The target is the alanine and proline rich membrane protein from Mycobacteriaceae, possibly a single domain of it.

Target sequence: MWTWWQARPPRYDEATQAAAADAACAAYTQVRAGVETNTHLAPPGGDSDVTGVLAVAANARVALTGGGQYLLDILDPATPPELAAPIRQFGTKLMQFGTAATAGAPDGDPGQQALKRDLDVLDATIDRLCH

Starting minibinder: VDFDDDDDEEEVDALLDFAIDALADLVEDAGNNPAFVSLLSLARFAAKSPNNFVKYLTAKNVLQVVYAYYYGGGDDDVDKDYKVGF

All structures, and every verdict on whether a change strengthened, weakened or maintained binding, came from computation rather than measurement.

## Variant 1

The binder received Lys60Thr in its third helix, plus Val78Ile and Asp81Glu in its C-terminal tail. Lys60 had packed against target Thr102 and Val78 against target Leu54, while Asp81 had hydrogen-bonded to the backbone of target Asp107.

The variant ranked lower, so the starting design remained the parent sequence. No reliable binding arrangement emerged, leaving the responsible mutation unknown.

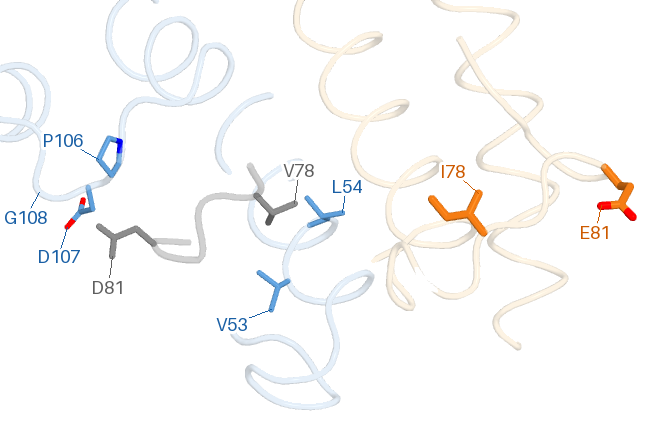
Asp81Glu and Val78Ile are overlaid on the earlier pose near target Val53, Leu54 and Asp107, with old side chains gray, new ones orange and target residues blue. Here and below, any dashes link polar atoms that lie close in one sampled model; the text follows the consensus of the predictions, so the two can differ.

## Variant 2

Ser38His and Thr58Leu altered the binder's second and third helices, respectively. Ser38 had hydrogen-bonded to target Asn59, and Thr58 had rested against target Val62.

Binding was predicted to be much weaker, and the pair was discarded. The complex could not be modelled with confidence. Both replacements are larger, so crowding at either site is plausible.

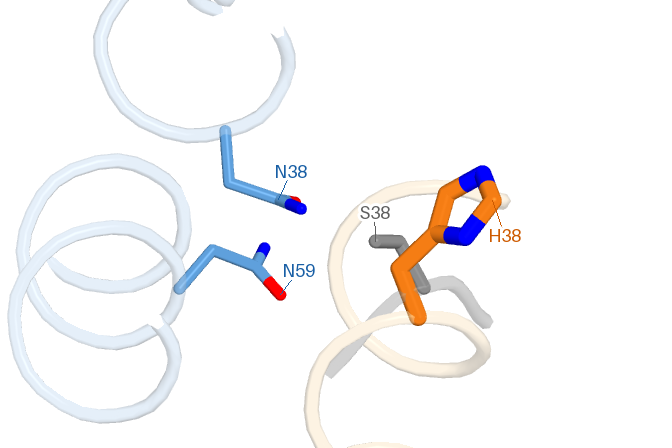
Ser38His is shown with target Asn38 and Asn59.

## Variant 3

Leu39Tyr and Leu42Phe placed aromatic rings on the binder's second helix. Leu39 had packed against target Ala58 and Asn59, with a backbone hydrogen bond to the latter, and Leu42 had touched target Asn59 and Val62.

This combination ranked far below the parent sequence and gave no dependable pose. Rigid rings may fit poorly where leucines lie close against the target helix.

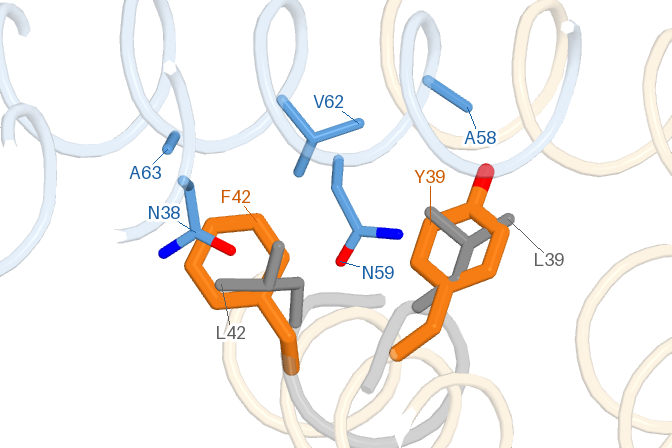
Leu42Phe and Leu39Tyr are overlaid on the earlier pose near target Ala58, Asn59 and Val62.

## Variant 4

Val54Ile enlarged a third-helix residue that touched target Gln69. Tyr82Phe removed the hydroxyl from a tail residue that had hydrogen-bonded to target Asp47 and packed against target Pro43, Val53, Val56 and Ala57.

The variant was predicted to bind more weakly and was dropped. Ile54 additionally reached target Thr65 and Met95, but Phe82 shifted toward target Ala60, Arg61 and Ala101, and binder Phe86 lost target Leu119. Losing the hydroxyl may have unsettled the tail, although neither mutation was tested alone.

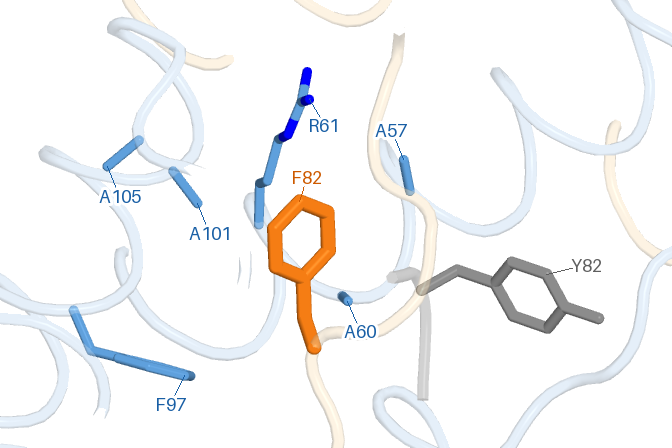
Tyr82Phe is shown near target Ala57, Ala60, Arg61 and Ala101, with the old binder overlaid on the new pose.

## Variant 5

Leu39Pro replaced the binder leucine lying on target Ala58 and Asn59. It came with Asn61Phe in the third helix, where asparagine had packed against target Ala58 and hydrogen-bonded to target Arg61 and Thr102.

Together they were predicted to be very harmful, and no convincing complex formed. Proline tends to distort helices and phenylalanine cannot make asparagine's hydrogen bonds, so either could have been responsible.

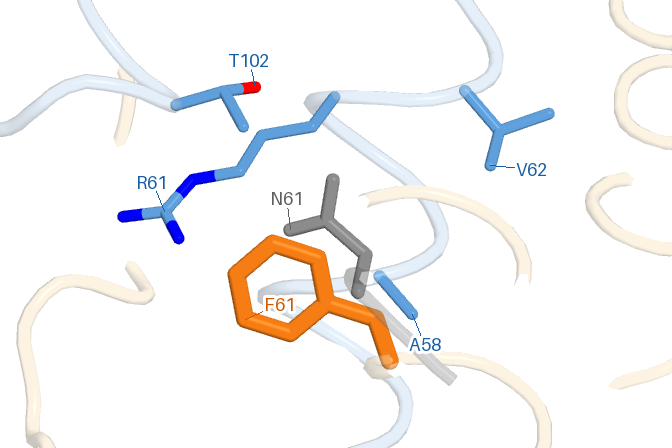
Asn61Phe is shown among target Ala58, Arg61, Val62 and Thr102.

## Variant 6

Asn51Tyr changed a binder loop residue that hydrogen-bonded to target Gln69. Tyr82Arg replaced the tail tyrosine that bonded to target Asp47 and lay against target Val53 and Ala57.

The variant ranked lower, and its placement was uncertain. Tyrosine may have been too long to reproduce asparagine's bond, or charged arginine may have suited the largely nonpolar patch poorly.

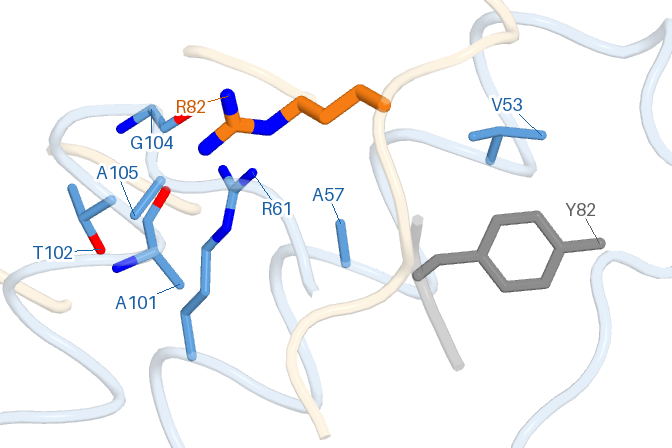
Tyr82Arg is overlaid on the earlier pose near target Val53, Ala57 and Arg61.

## Variant 7

Leu39Val alone shortened the binder side chain packed against target Ala58 and Asn59.

Weaker binding was predicted, with no trustworthy pose, so leucine stayed. Hydrophobicity alone was evidently insufficient here. Valine has less reach and branches close to the backbone, which probably compromised packing or the helix itself.

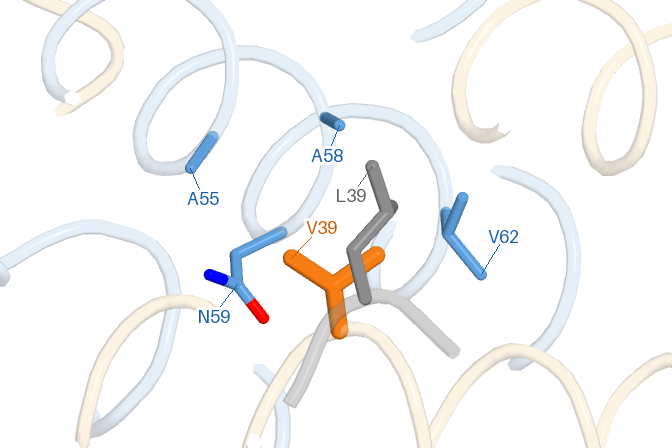
Leu39Val is shown with target Ala55, Ala58, Asn59 and Val62.

## Variant 8

Val65Gly removed a third-helix side chain that packed against target Leu54 and Ala55. Asp79Ser changed a tail residue that only grazed target Arg61 and Gly104.

The ranking fell sharply, and the binder found no well-defined position. Glycine is the likelier culprit, since it gives up hydrophobic contact and loosens helices, but the mutations were not separated.

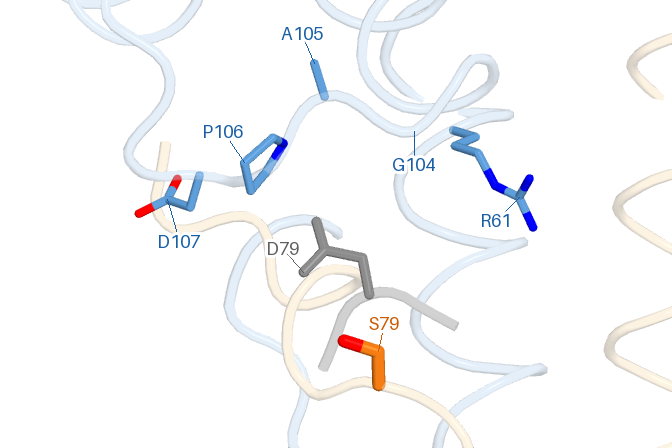
Asp79Ser is shown near target Arg61, Gly104 and Asp107.

## Variant 9

Asn61Thr replaced the binder's hydrogen-bonding partner for target Arg61 and Thr102. Alongside it, Gly73Ser altered a loop residue that brushed target Val50.

The variant was predicted to bind far more weakly and yielded no reliable complex. Threonine is polar but shorter than asparagine and may not reach the same partners. Losing glycine's flexibility could also have contributed.

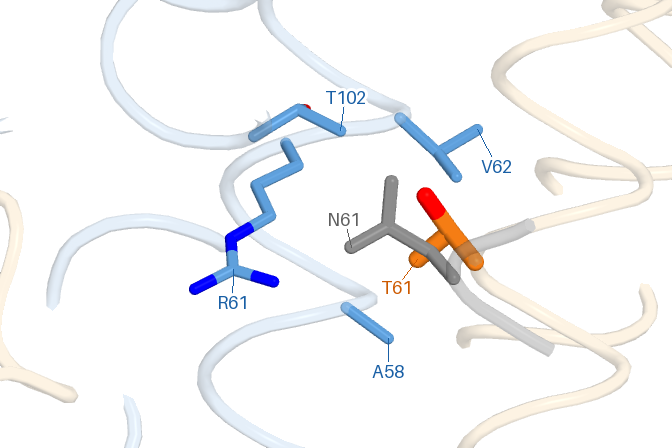
Asn61Thr is shown with target Ala58, Arg61, Val62 and Thr102.

## Variant 10

Asp79Ser, Lys80Glu and Gly85Asn all changed the binder's tail. The old contacts were marginal: Asp79 with target Arg61 and Gly104, Lys80 with target Val53, and Gly85 with target Thr39, His40 and Lys116.

This variant ranked higher and became the parent sequence. Asn85 hydrogen-bonded to target Asp107, Ser79 skimmed target Val53, and Glu80 made no lasting contact. Elsewhere, binder Gln64 gained a hydrogen bond to target Arg61, Tyr82 traded target Ala57 for Leu54, and Phe86 reached target Phe97. The new amide may have helped anchor the tail, though credit belongs to the set.

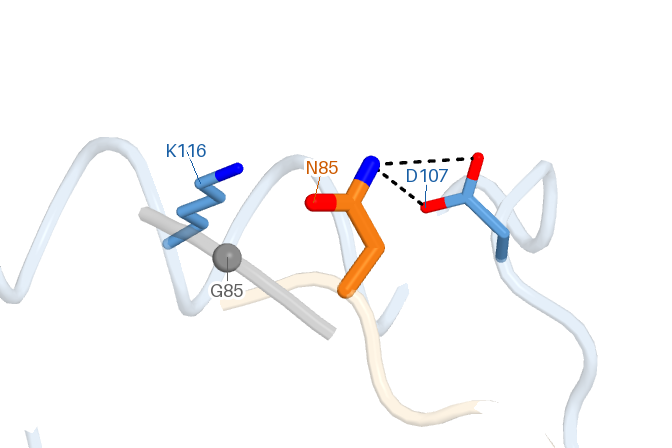
Gly85Asn is shown near target Asp107 and Lys116, with the old binder overlaid on the new pose.

## Variant 11

The binder mutations were Phe36His, Tyr69Phe and Asn85Phe. On the helices, Phe36 had packed against target Thr51 and Ala55, and Tyr69 against target Thr51. Asn85 had bonded to target Asp107.

The set was predicted to be strongly harmful and was rejected. Without a confident structure, the loss of Phe36's nonpolar packing and of Asn85's hydrogen bond are only candidate explanations.

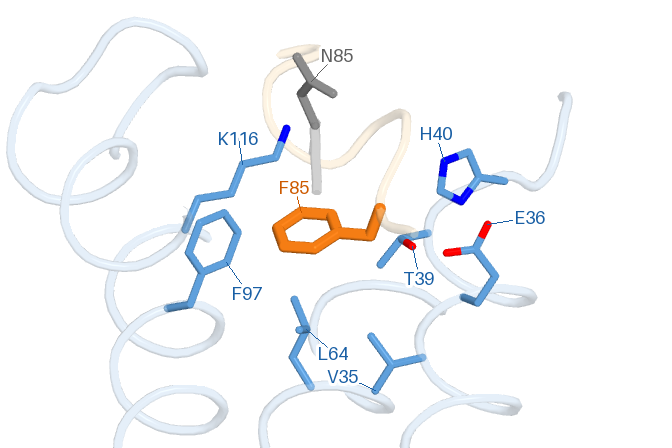
Asn85Phe is overlaid on the earlier pose near target Thr39, His40 and Lys116.

## Variant 12

Leu42Phe returned on its own, replacing the binder leucine against target Asn59 and Val62.

It ranked far lower and could not be placed reliably. This mutation was therefore damaging even without Leu39Tyr, probably because the site lacks room for a broad ring.

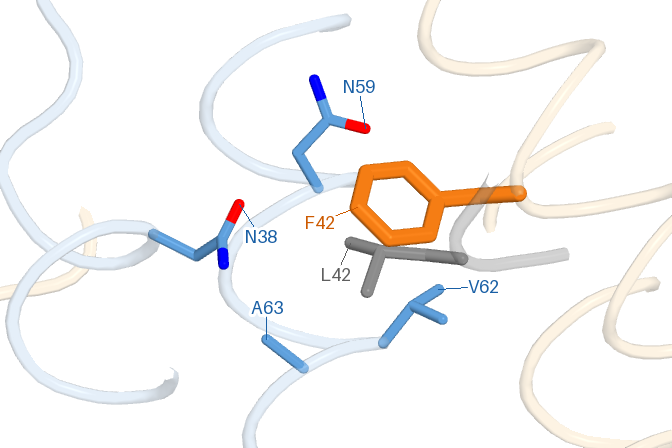
Leu42Phe is shown with target Asn38, Asn59, Val62 and Ala63.

## Variant 13

Pro50Ser changed the loop between the binder's second and third helices, where proline made only glancing contact with target Asp73.

Tighter binding was predicted, and serine entered the parent sequence. Ser50 held no consistent target contact, and binder Lys60 lost its packing against target Thr102. These contacts do not explain the gain, though a more flexible loop might.

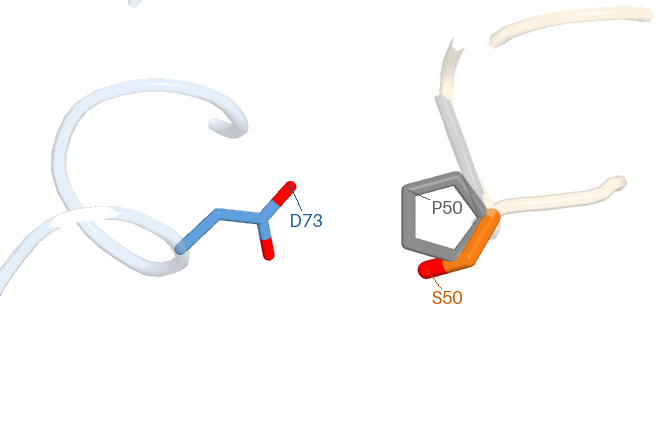
Pro50Ser is shown beside target Asp73.

## Variant 14

Pro34Leu replaced a proline near the start of the binder's second helix that packed against target Pro44.

The mutation was predicted to be very harmful, so proline stayed. Leu34 did not engage the target steadily. In the tail, Asn85 gained a hydrogen bond to target Asp107 but lost a backbone bond to target Lys116, which Phe86 now touched. Proline may both supply local packing and help start the helix.

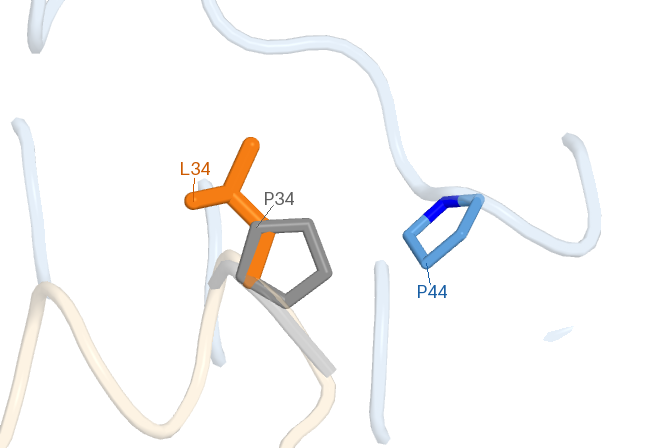
Pro34Leu is shown beside target Pro44.

## Variant 15

Ala35Ile enlarged a second-helix residue whose contact had been a backbone hydrogen bond to target Asn59. Lys83Arg changed a tail residue with no persistent target contact.

The variant ranked far higher and became the parent sequence. Ile35 kept the backbone bond and packed against target Leu41, Pro44, Ala55 and Val56, while binder Ala68 gained packing on target Thr51. Arg83 remained unengaged. Filling a hydrophobic recess with isoleucine is the likeliest explanation, although that mutation was not isolated.

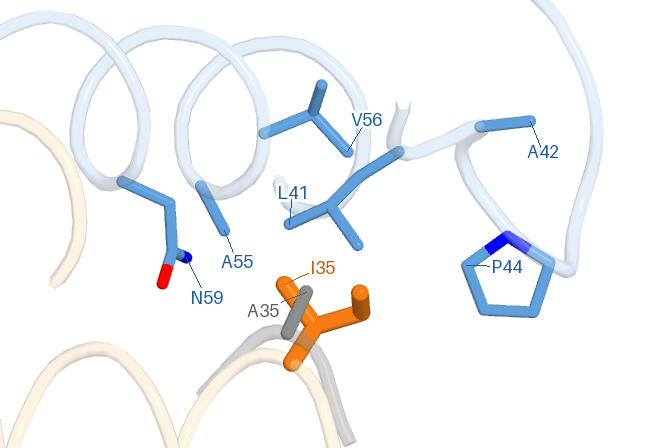
Ala35Ile is shown among target Leu41, Pro44, Ala55, Val56 and Asn59.

## Variant 16

Asp81Thr removed a charge from the binder's tail, where Asp81 by now had no stable target contact.

The mutation was predicted to be harmless but no improvement, and the parent sequence was retained. Thr81 was likewise unengaged, which probably explains the tolerance.

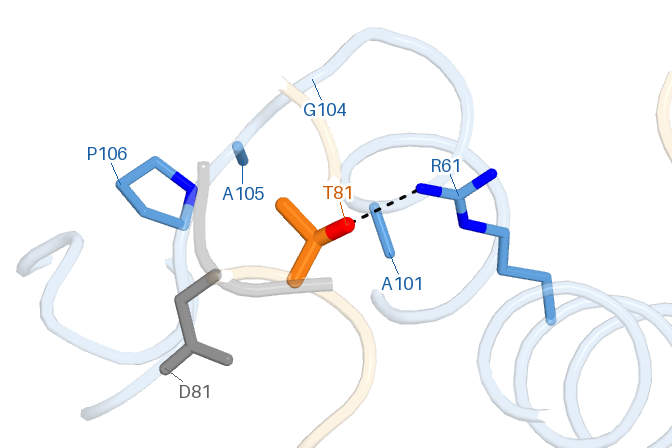
Asp81Thr is shown near target Arg61, Gly104 and Pro106, with the old binder overlaid on the new pose.

## Variant 17

Leu39Lys introduced a charge where the binder packed against target Ala58 and Asn59. Val65Ala trimmed the side chain resting on target Leu54 and Ala55.

Much weaker binding was predicted, no credible pose emerged, and both were discarded. Burying a charge and reducing hydrophobic packing could each have been costly.

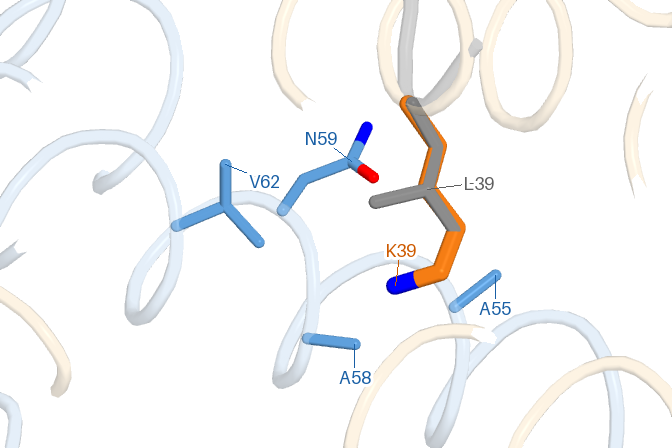
Leu39Lys is shown with target Ala55, Ala58, Asn59 and Val62.

## What the predictions favor

Variant 15 was the best design, ranking far above the start with a confidently predicted interface. It carried Ala35Ile, Pro50Ser, Asp79Ser, Lys80Glu, Lys83Arg and Gly85Asn.

Final sequence: VDFDDDDDEEEVDALLDFAIDALADLVEDAGNNPIFVSLLSLARFAAKSSNNFVKYLTAKNVLQVVYAYYYGGGDDDVSEDYRVNF

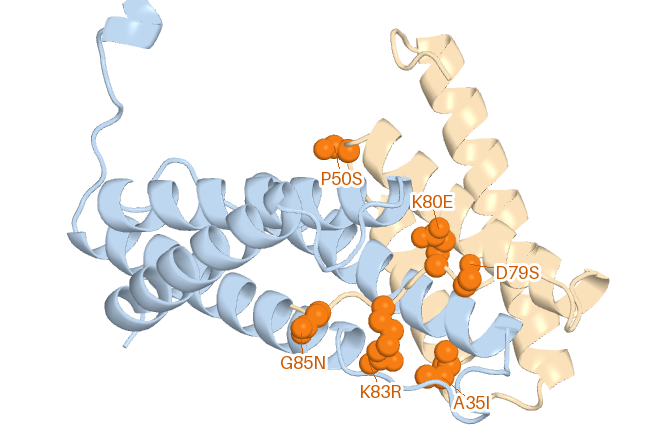
The final complex is shown with the target pale blue, the binder pale orange and side chains differing from the start as orange spheres.

The predictions favor closely fitted nonpolar side chains along the target helix from Thr51 to Val62, supplied by binder Phe36, Leu39, Leu42 and Val65. They also favor isoleucine at binder position 35, reaching target Leu41, Pro44 and Val56, with Pro34 preserved beside it.

Compact polar binder residues complement this packing. In the final model, Ser38 hydrogen-bonded to target Asn38 and Asn59, Asn51 to target Gln69, and Asn61 to target Arg61 and Thr102. Ser50 also bonded to target Asp73, a contact not evident when it was introduced. The tail's contacts shifted between models, but it ended with Asn85 against target Asp107 and Phe86 among target Val35, Leu64, Leu94 and Leu119. Binder position 81 accepted either aspartate or threonine.

The clearest binder changes to avoid are Pro34Leu, Leu39Val and Leu42Phe, each predicted to be harmful alone. Replacing Asn61 or Tyr82, or shrinking Val65, also looks unfavorable, though that evidence came only from combined mutations.